The target was a DUF2188 domain-containing protein from Leifsonia, and the sequence used may represent just one domain of it. The site lay across several strands and their neighboring loops, a surface with many acidic side chains and some aromatic and aliphatic ones.

Target sequence: MSEEARQPVTIELFHDFDQRWRAVLQDADSEDIETIVLPPEIDGVRSAVRQVRTKLRGRMLDVGELTPTDESHSIWRGTVQTAVPTS

Starting design, a 92-residue helical minibinder: RRRRWRRRLRRRLEQLPGGEGRRVWFHFGQIGEELPEEDREEYERDLEAFAAEPPTREEVAAFIAMLIEKYGAKLSEEMVEASRLVIAALLA

In silico complex, binder last:
Amino acid sequence: MSEEARQPVTIELFHDFDQRWRAVLQDADSEDIETIVLPPEIDGVRSAVRQVRTKLRGRMLDVGELTPTDESHSIWRGTVQTAVPTS
Amino acid sequence: RRRRWRRRLRRRLEQLPGGEGRRVWFHFGQIGEELPEEDREEYERDLEAFAAEPPTREEVAAFIAMLIEKYGAKLSEEMVEASRLVIAALLA
Repeated sequence: MSEEARQPVTIELFHDFDQRWRAVLQDADSEDIETIVLPPEIDGVRSAVRQVRTKLRGRMLDVGELTPTDESHSIWRGTVQTAVPTS
Repeated sequence: RRRRWRRRLRRRLEQLPGGEGRRVWFHFGQIGEELPEEDREEYERDLEAFAAEPPTREEVAAFIAMLIEKYGAKLSEEMVEASRLVIAALLA
């Protein structure tokens, strides 16, 4: 398998042990490919989602709806797609 | 080549309550990214051996403590400290 740019397909968002929010982009095989550590002043999921959407939009990536993975509500997951440049 | 042991370990870690397992899995990946390439094969063997049974929170904490002992000199101070925070959270 050659070295290729991996395309993000999903994103997971969580509040980590160090009290920082993190967003992790994953490829089609669910392998982590990039981590975005959010600023320390981000203190809730709503703010974290907004920050991630803004940051990724600037990189031509659209983030779908983020939903909690289960009853724990500790890990939020959504889809990621390459945005069309004309928008 | 990535193997089914990675999926098995992730699933076993996800049996931990409150999303802790997913965060631990993320942390194991971060350690692997920081380690020199020559140490990665051994690190993966350690992870694969750990994946043999579903772990308790205490067993995960003990394993991370072992990783700090074994690999800490090859990791940044920030990564070692993050690992200690993970241990503390698991034992709290």

All structures and binding outcomes here are computational predictions, not experimental measurements. Each variant was made from the best design up to that point, called the reference, and compared with it. The first reference was the starting design, which the model could not place on the target with confidence.

R23F, in the binder's second helix, was disfavored by the calculation. It exchanged a long, positively charged side chain for an aromatic ring. Neither version had a reliable position on the target, so the loss could not be traced to any contact.

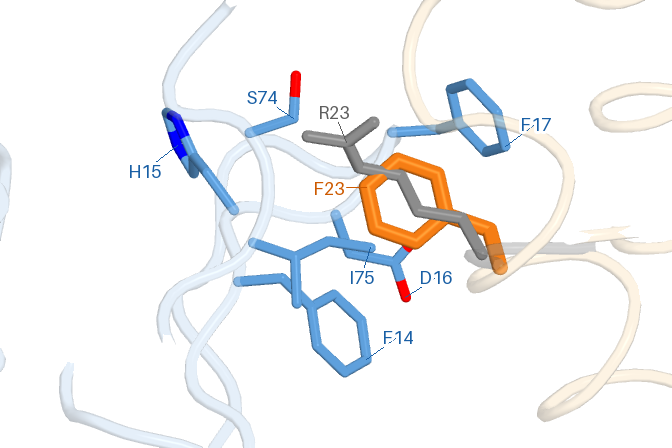
R23F near target Phe14, His15, Asp16 and Phe17, with the old side chain in gray, the new one in orange and the target's residues in blue. Throughout, dashed lines are the polar contacts of just the one model drawn; only those that persist from model to model count as bonds in the text.

R6K, in the first helix, was predicted to be tolerated. Lysine kept the positive charge while replacing the broad guanidinium group with a smaller amine. The binding mode stayed uncertain, and with nothing gained, the reference kept Arg6.

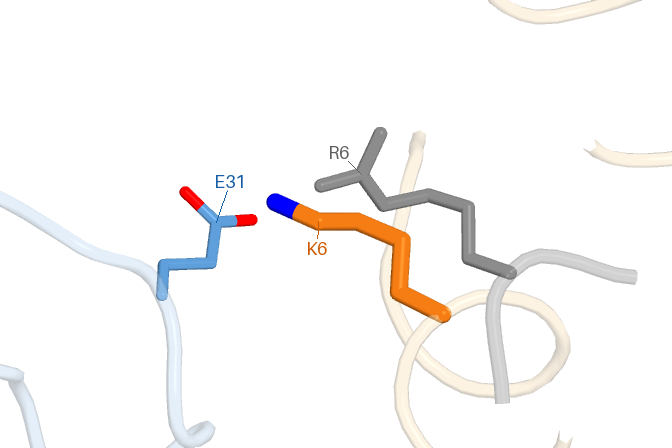
R6K beside target Glu31.

R6P also left predicted affinity about where it was. Proline removed the charge and had no consistent contact with the target. It usually disturbs a helix, but may have cost little this close to the start of the chain. The change was not kept.

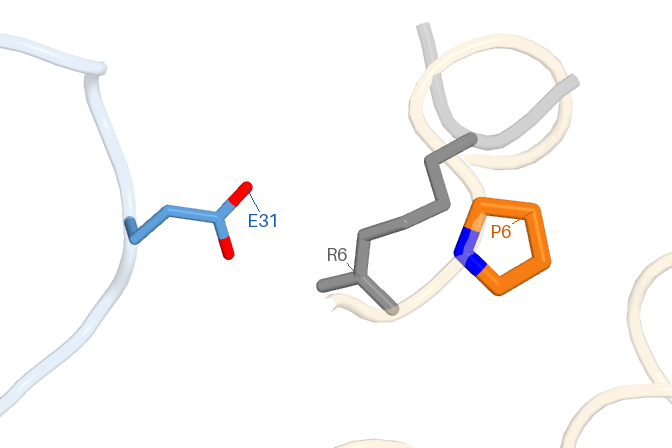
R6P beside target Glu31.

E20G with L85P made the design less likely to bind, by the model. The changes fell in the second and fifth helices, and the complex remained poorly defined. Glycine and proline both tend to destabilize helices, so either could have been responsible.

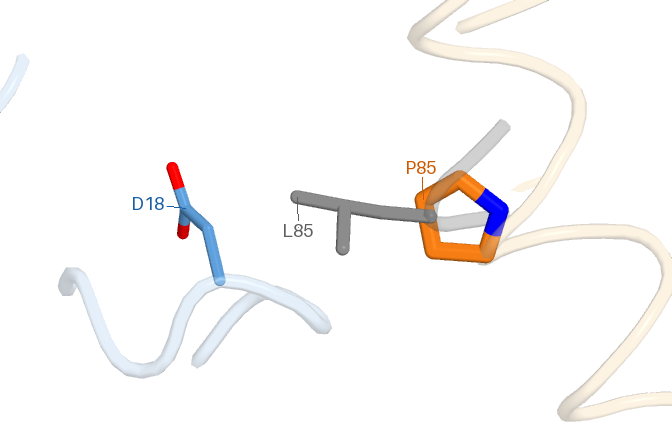
L85P near target Asp18.

R23W was predicted to weaken binding. Like phenylalanine before it, tryptophan replaced a charge in the second helix with an aromatic group and produced no trustworthy binding mode. There were no contacts to explain the result.

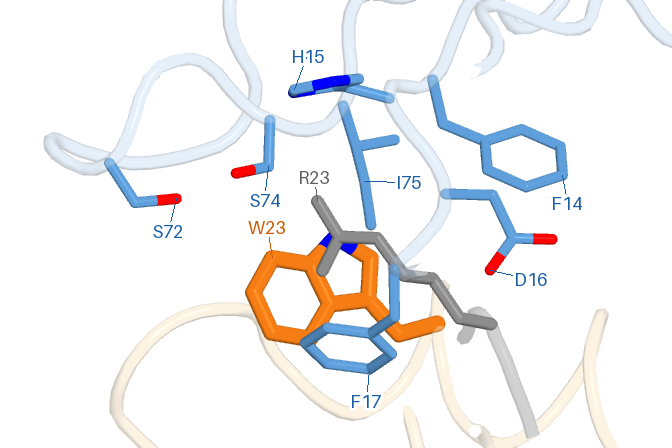
R23W with target Phe14, His15, Asp16, Phe17 and Ile75 among the residues around it.

F26N together with A89G was disfavored by the calculation. The first change put a small polar amide in place of a ring in the second helix, and the second removed a helix-favoring alanine from the fifth. The binder's placement was still unresolved, and the two effects could not be separated.

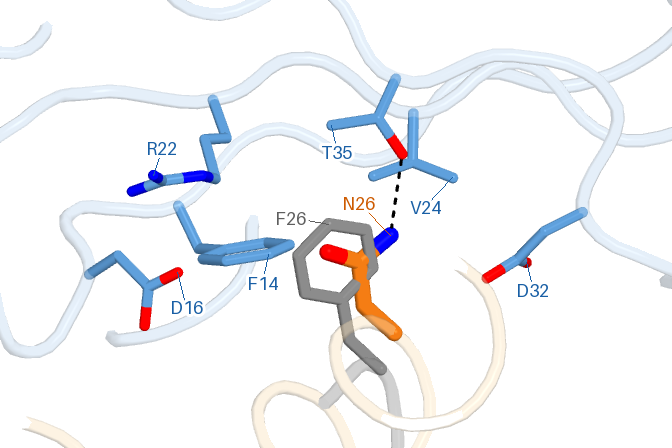
F26N with target Phe14, Asp16, Arg22, Val24, Asp32 and Thr35.

With G19N, predicted affinity decreased. Binder Gly19 sat in the loop leading into the second helix, where glycine's backbone freedom may have helped the chain turn. That remained a guess, since neither version docked convincingly.

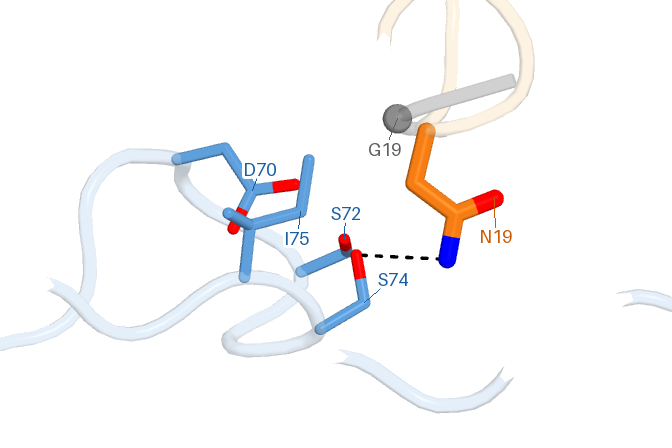
G19N near target Asp70, Ser72, Ser74 and Ile75.

E20R, a charge reversal at the beginning of the second helix, was predicted to be damaging. Extra positive charge might have seemed suited to an acidic target, but the model again found no dependable arrangement, and the cause was unclear. The starting design remained the reference.

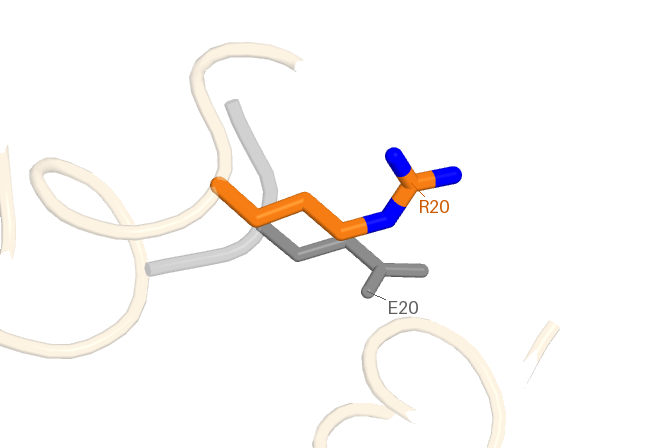
E20R, with no target residue close enough to be drawn.

A82K, in the fifth helix, was predicted to strengthen binding greatly and became the reference. For the first time, the model placed the binder confidently with a defined set of contacts. Where alanine had offered only a methyl group, binder Lys82 formed a salt bridge with target Asp16 and rested against target Asp18. It also lay near the like charge of target Arg22. The reach and charge of lysine probably helped fix the binder against this acidic patch, outweighing that repulsion.

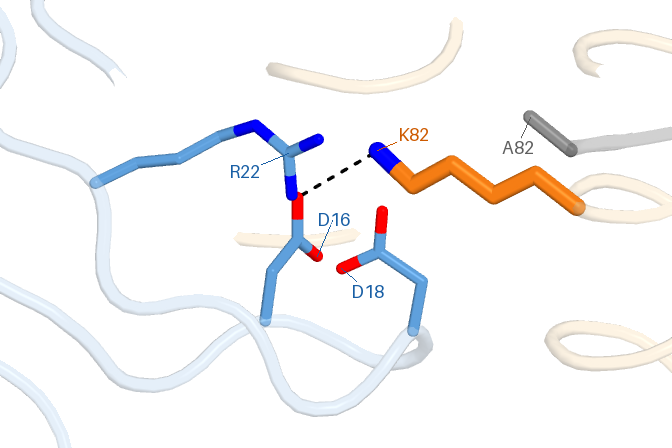
A82K with target Asp16, Asp18 and Arg22.

G29N was favored by the calculation and was carried forward alongside A82K. Binder Gly29, in the second helix, had made no lasting contact, whereas Asn29 formed a hydrogen bond with target Asp32. An amide is a good donor to a carboxylate, and this added bond was the likely source of the gain.

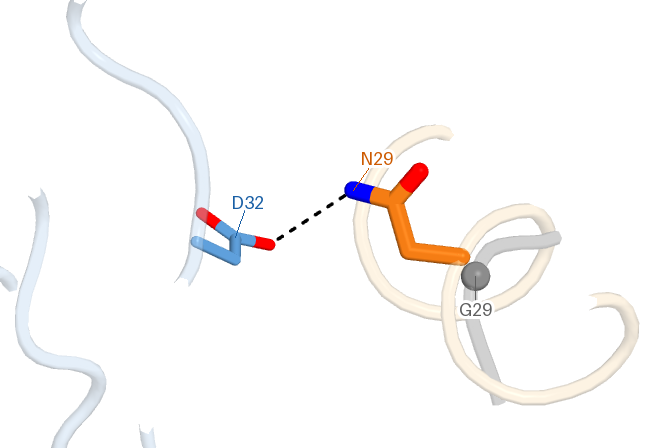
G29N beside target Asp32.

F26R made the design far less likely to bind, by the model. In the reference, the ring of binder Phe26 lay against target Phe14, Arg22, Val24 and Thr35. With arginine there, the model could no longer settle on a binding mode. A long, charged side chain was presumably a poor fit for this partly hydrophobic spot, which already had a positive charge beside it. The reference kept Phe26.

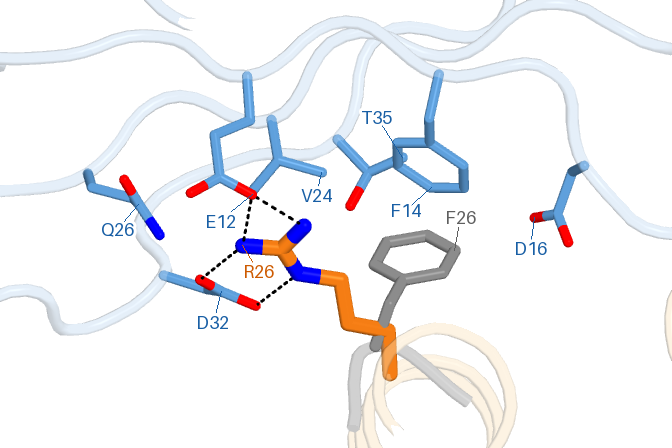
F26R with target Phe14, Val24, Asp32 and Thr35 among the surrounding residues.

R3F made no real difference to predicted affinity and was not adopted. Binder Arg3, in the loop at the start of the chain, had formed a salt bridge with target Asp29, which phenylalanine only grazed. The ion pair was apparently dispensable, perhaps because a flexible, solvent-exposed terminus gains little from one.

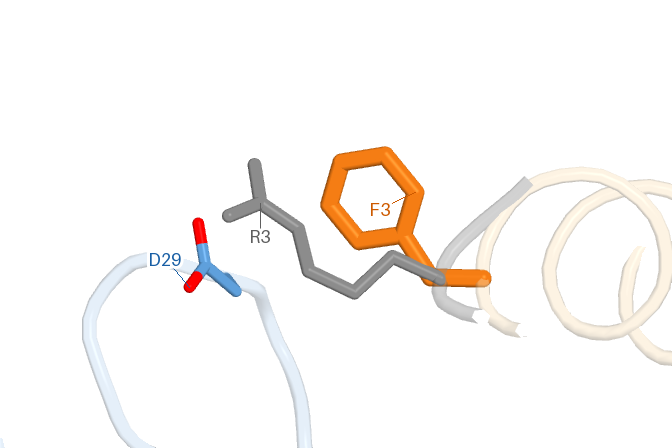
R3F beside target Asp29.

R10Y, in the first helix, was predicted to be severely damaging. Binder Arg10 had made a salt bridge with target Glu12 and a hydrogen bond to the backbone of target Ser30, despite lying close to target Arg77. Tyrosine kept neither bond and only brushed Glu12 and Arg77. Relief from the like charge evidently did not compensate for the lost polar contacts. In contrast to Arg3, this arginine appeared to matter a great deal, and it stayed.

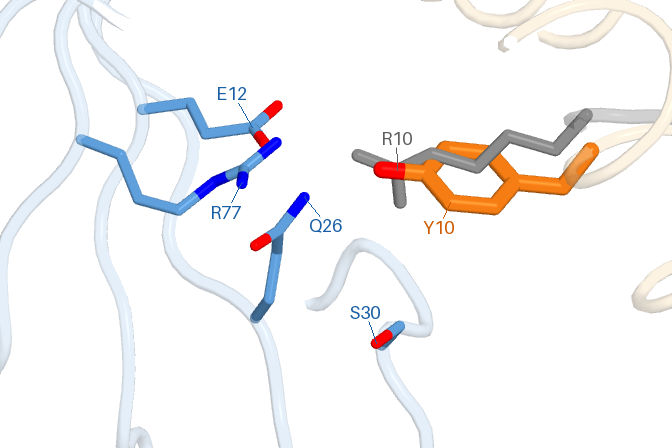
R10Y with target Glu12, Gln26, Ser30 and Arg77.

When K82R and V86T were combined in the fifth helix, predicted affinity decreased sharply. Binder Arg82 formed salt bridges with both target Asp16 and Asp18, where lysine had bridged only to Asp16, and it remained near target Arg22. Binder Thr86 touched target Phe17 as valine had, but binder Val24 lost its contact with that ring. A more polar neighbor for Phe17 or the bulkier arginine head could have unsettled the packing, and the pair did not show which. The additional salt bridge did not make a better design, and both changes were dropped.

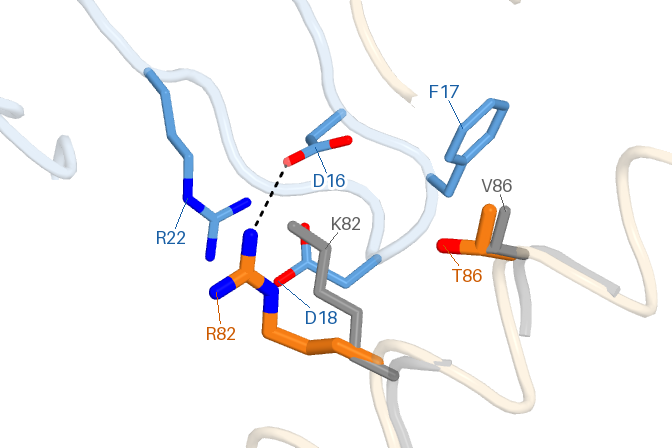
K82R and V86T with target Asp16, Phe17, Asp18 and Arg22.

N29H was strongly disfavored by the calculation. The hydrogen bond from binder Asn29 to target Asp32 disappeared, and histidine made only glancing contact there. Its larger, rigid ring probably could not present a donor in the same place. Since glycine had also lacked the bond, the size of the loss hinted at an additional cost of fitting the ring. Asn29 was retained.

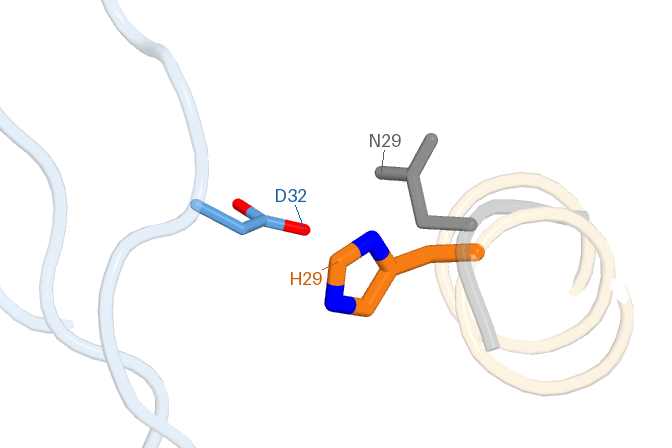
N29H beside target Asp32.

K82Q was predicted to weaken binding substantially. Glutamine gave up the salt bridge with target Asp16, instead lying against target Asp18 and hydrogen bonding to it, while binder Arg23 picked up a contact with Asp16. The like-charge pairing with target Arg22 was gone too, yet these gains fell well short. Together with the alanine result, this suggested that position 82 needed a positive charge, and the reference kept its lysine.

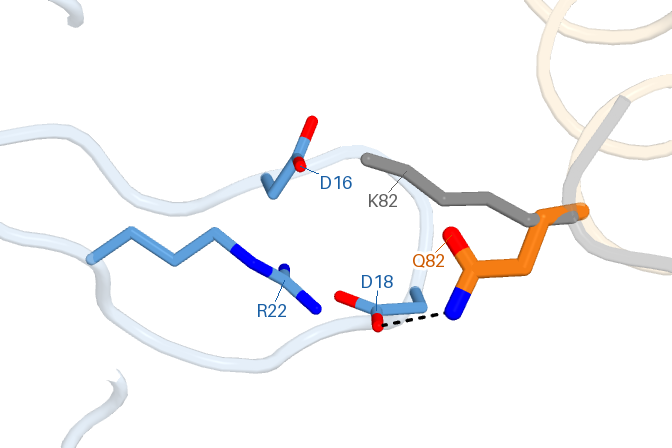
K82Q with target Asp16, Asp18 and Arg22.

R23W paired with A89F was less likely to bind than the reference, by the model. Binder Arg23 had packed against target Phe14 and Phe17 and hydrogen bonded to the backbone of target His15. Trp23 kept all of these and also reached target Asp16, Ser74 and Ile75, while binder Phe89 met target Phe17 as alanine had. The binder shifted, however. Its Glu20, Gln30 and Glu33 gained contacts with target Phe17, Thr35 and Glu34, respectively. Meanwhile, binder Arg10 moved away from target Arg77 and lost its salt bridge with Glu12, and the backbone of binder Gly18 lost a hydrogen bond to target Ser74. The added bulk may have pushed the binder off these polar contacts, though neither change could be blamed alone. Neither was kept.

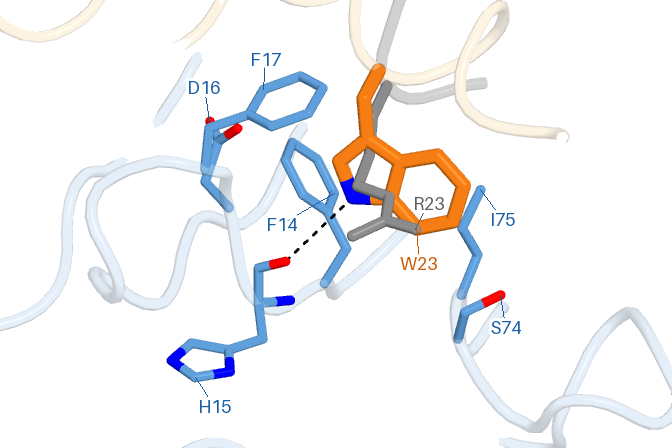
R23W with target Phe14, His15, Asp16, Phe17, Ser74 and Ile75.

F26N with E33K, both in the second helix, was predicted to be advantageous and became the reference. Binder Asn26 stayed against target Phe14, but traded phenylalanine's packing with target Arg22, Val24 and Thr35 for hydrogen bonds to Asp32 and Thr35. Binder Glu33 had made no consistent contact, whereas Lys33 donated a hydrogen bond to the backbone of target Ile33. In addition, binder Gln30 came to lie against target Thr35 and hydrogen bond to it, and binder Glu20 packed against target Phe17. The richer polar network plausibly explained the gain, but the credit belonged to the pair. F26N had been disfavored earlier, with a different partner change and in a design that lacked Lys82 and Asn29, so that result had not been a verdict on asparagine itself.

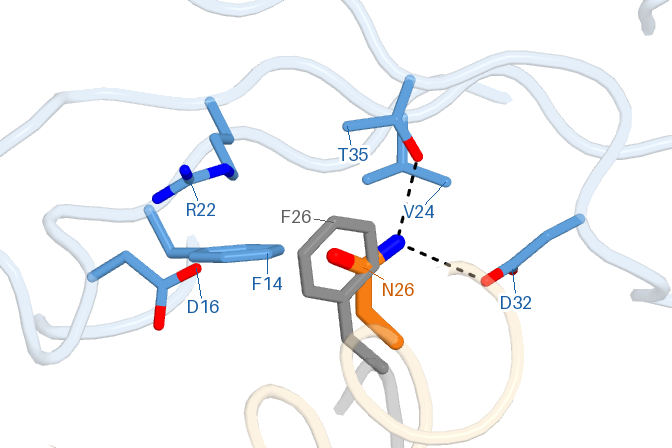
F26N with target Phe14, Asp16, Arg22, Val24, Asp32 and Thr35.

This variant was the best overall. It carried F26N, G29N, E33K and A82K, had a confidently modelled interface, and was predicted to bind far better than the starting design.

Final sequence: RRRRWRRRLRRRLEQLPGGEGRRVWNHFNQIGKELPEEDREEYERDLEAFAAEPPTREEVAAFIAMLIEKYGAKLSEEMVEKSRLVIAALLA

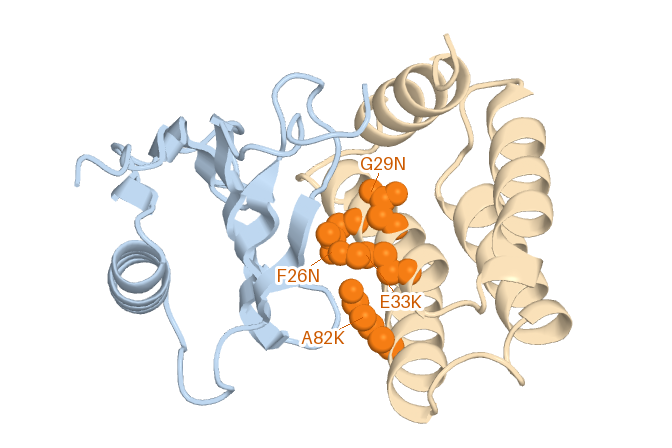
The whole final complex, with the target in pale blue, the binder in pale orange and the side chains that differ from the start as orange spheres.

Overall, the predictions favored a binder that met the target's acidic residues with well-placed positive charges and hydrogen bond donors. The clearest preferences were for lysine at binder position 82, paired with target Asp16, and asparagine at 29, bonded to target Asp32. Arginine was also preferred at 10, although in the final model it retained only its hydrogen bond to the backbone of target Ser30. Asn26 and Lys33 were favored together, joining binder Gln30 in a row of hydrogen bonds to target Asp32, Ile33 and Thr35. Binder Arg22, never varied, bridged to target Glu12 and Asp32, and binder Arg6 bridged to target Glu31.

The modelled interface also covered two aromatic rings of the target. Phe14 was met by binder Arg23 and Asn26, and Phe17 by binder Glu20, Arg23, Val24, Val86 and Ala89, which suggested that modest nonpolar side chains and the aliphatic stems of charged ones suited this region. The calculations argued against aromatic replacements at binder positions 10, 23 and 29, arginine at 26, a neutral residue at 82, and the combination of Arg82 with Thr86. Extra contacts were not favored when existing polar bonds or packing were lost along the way.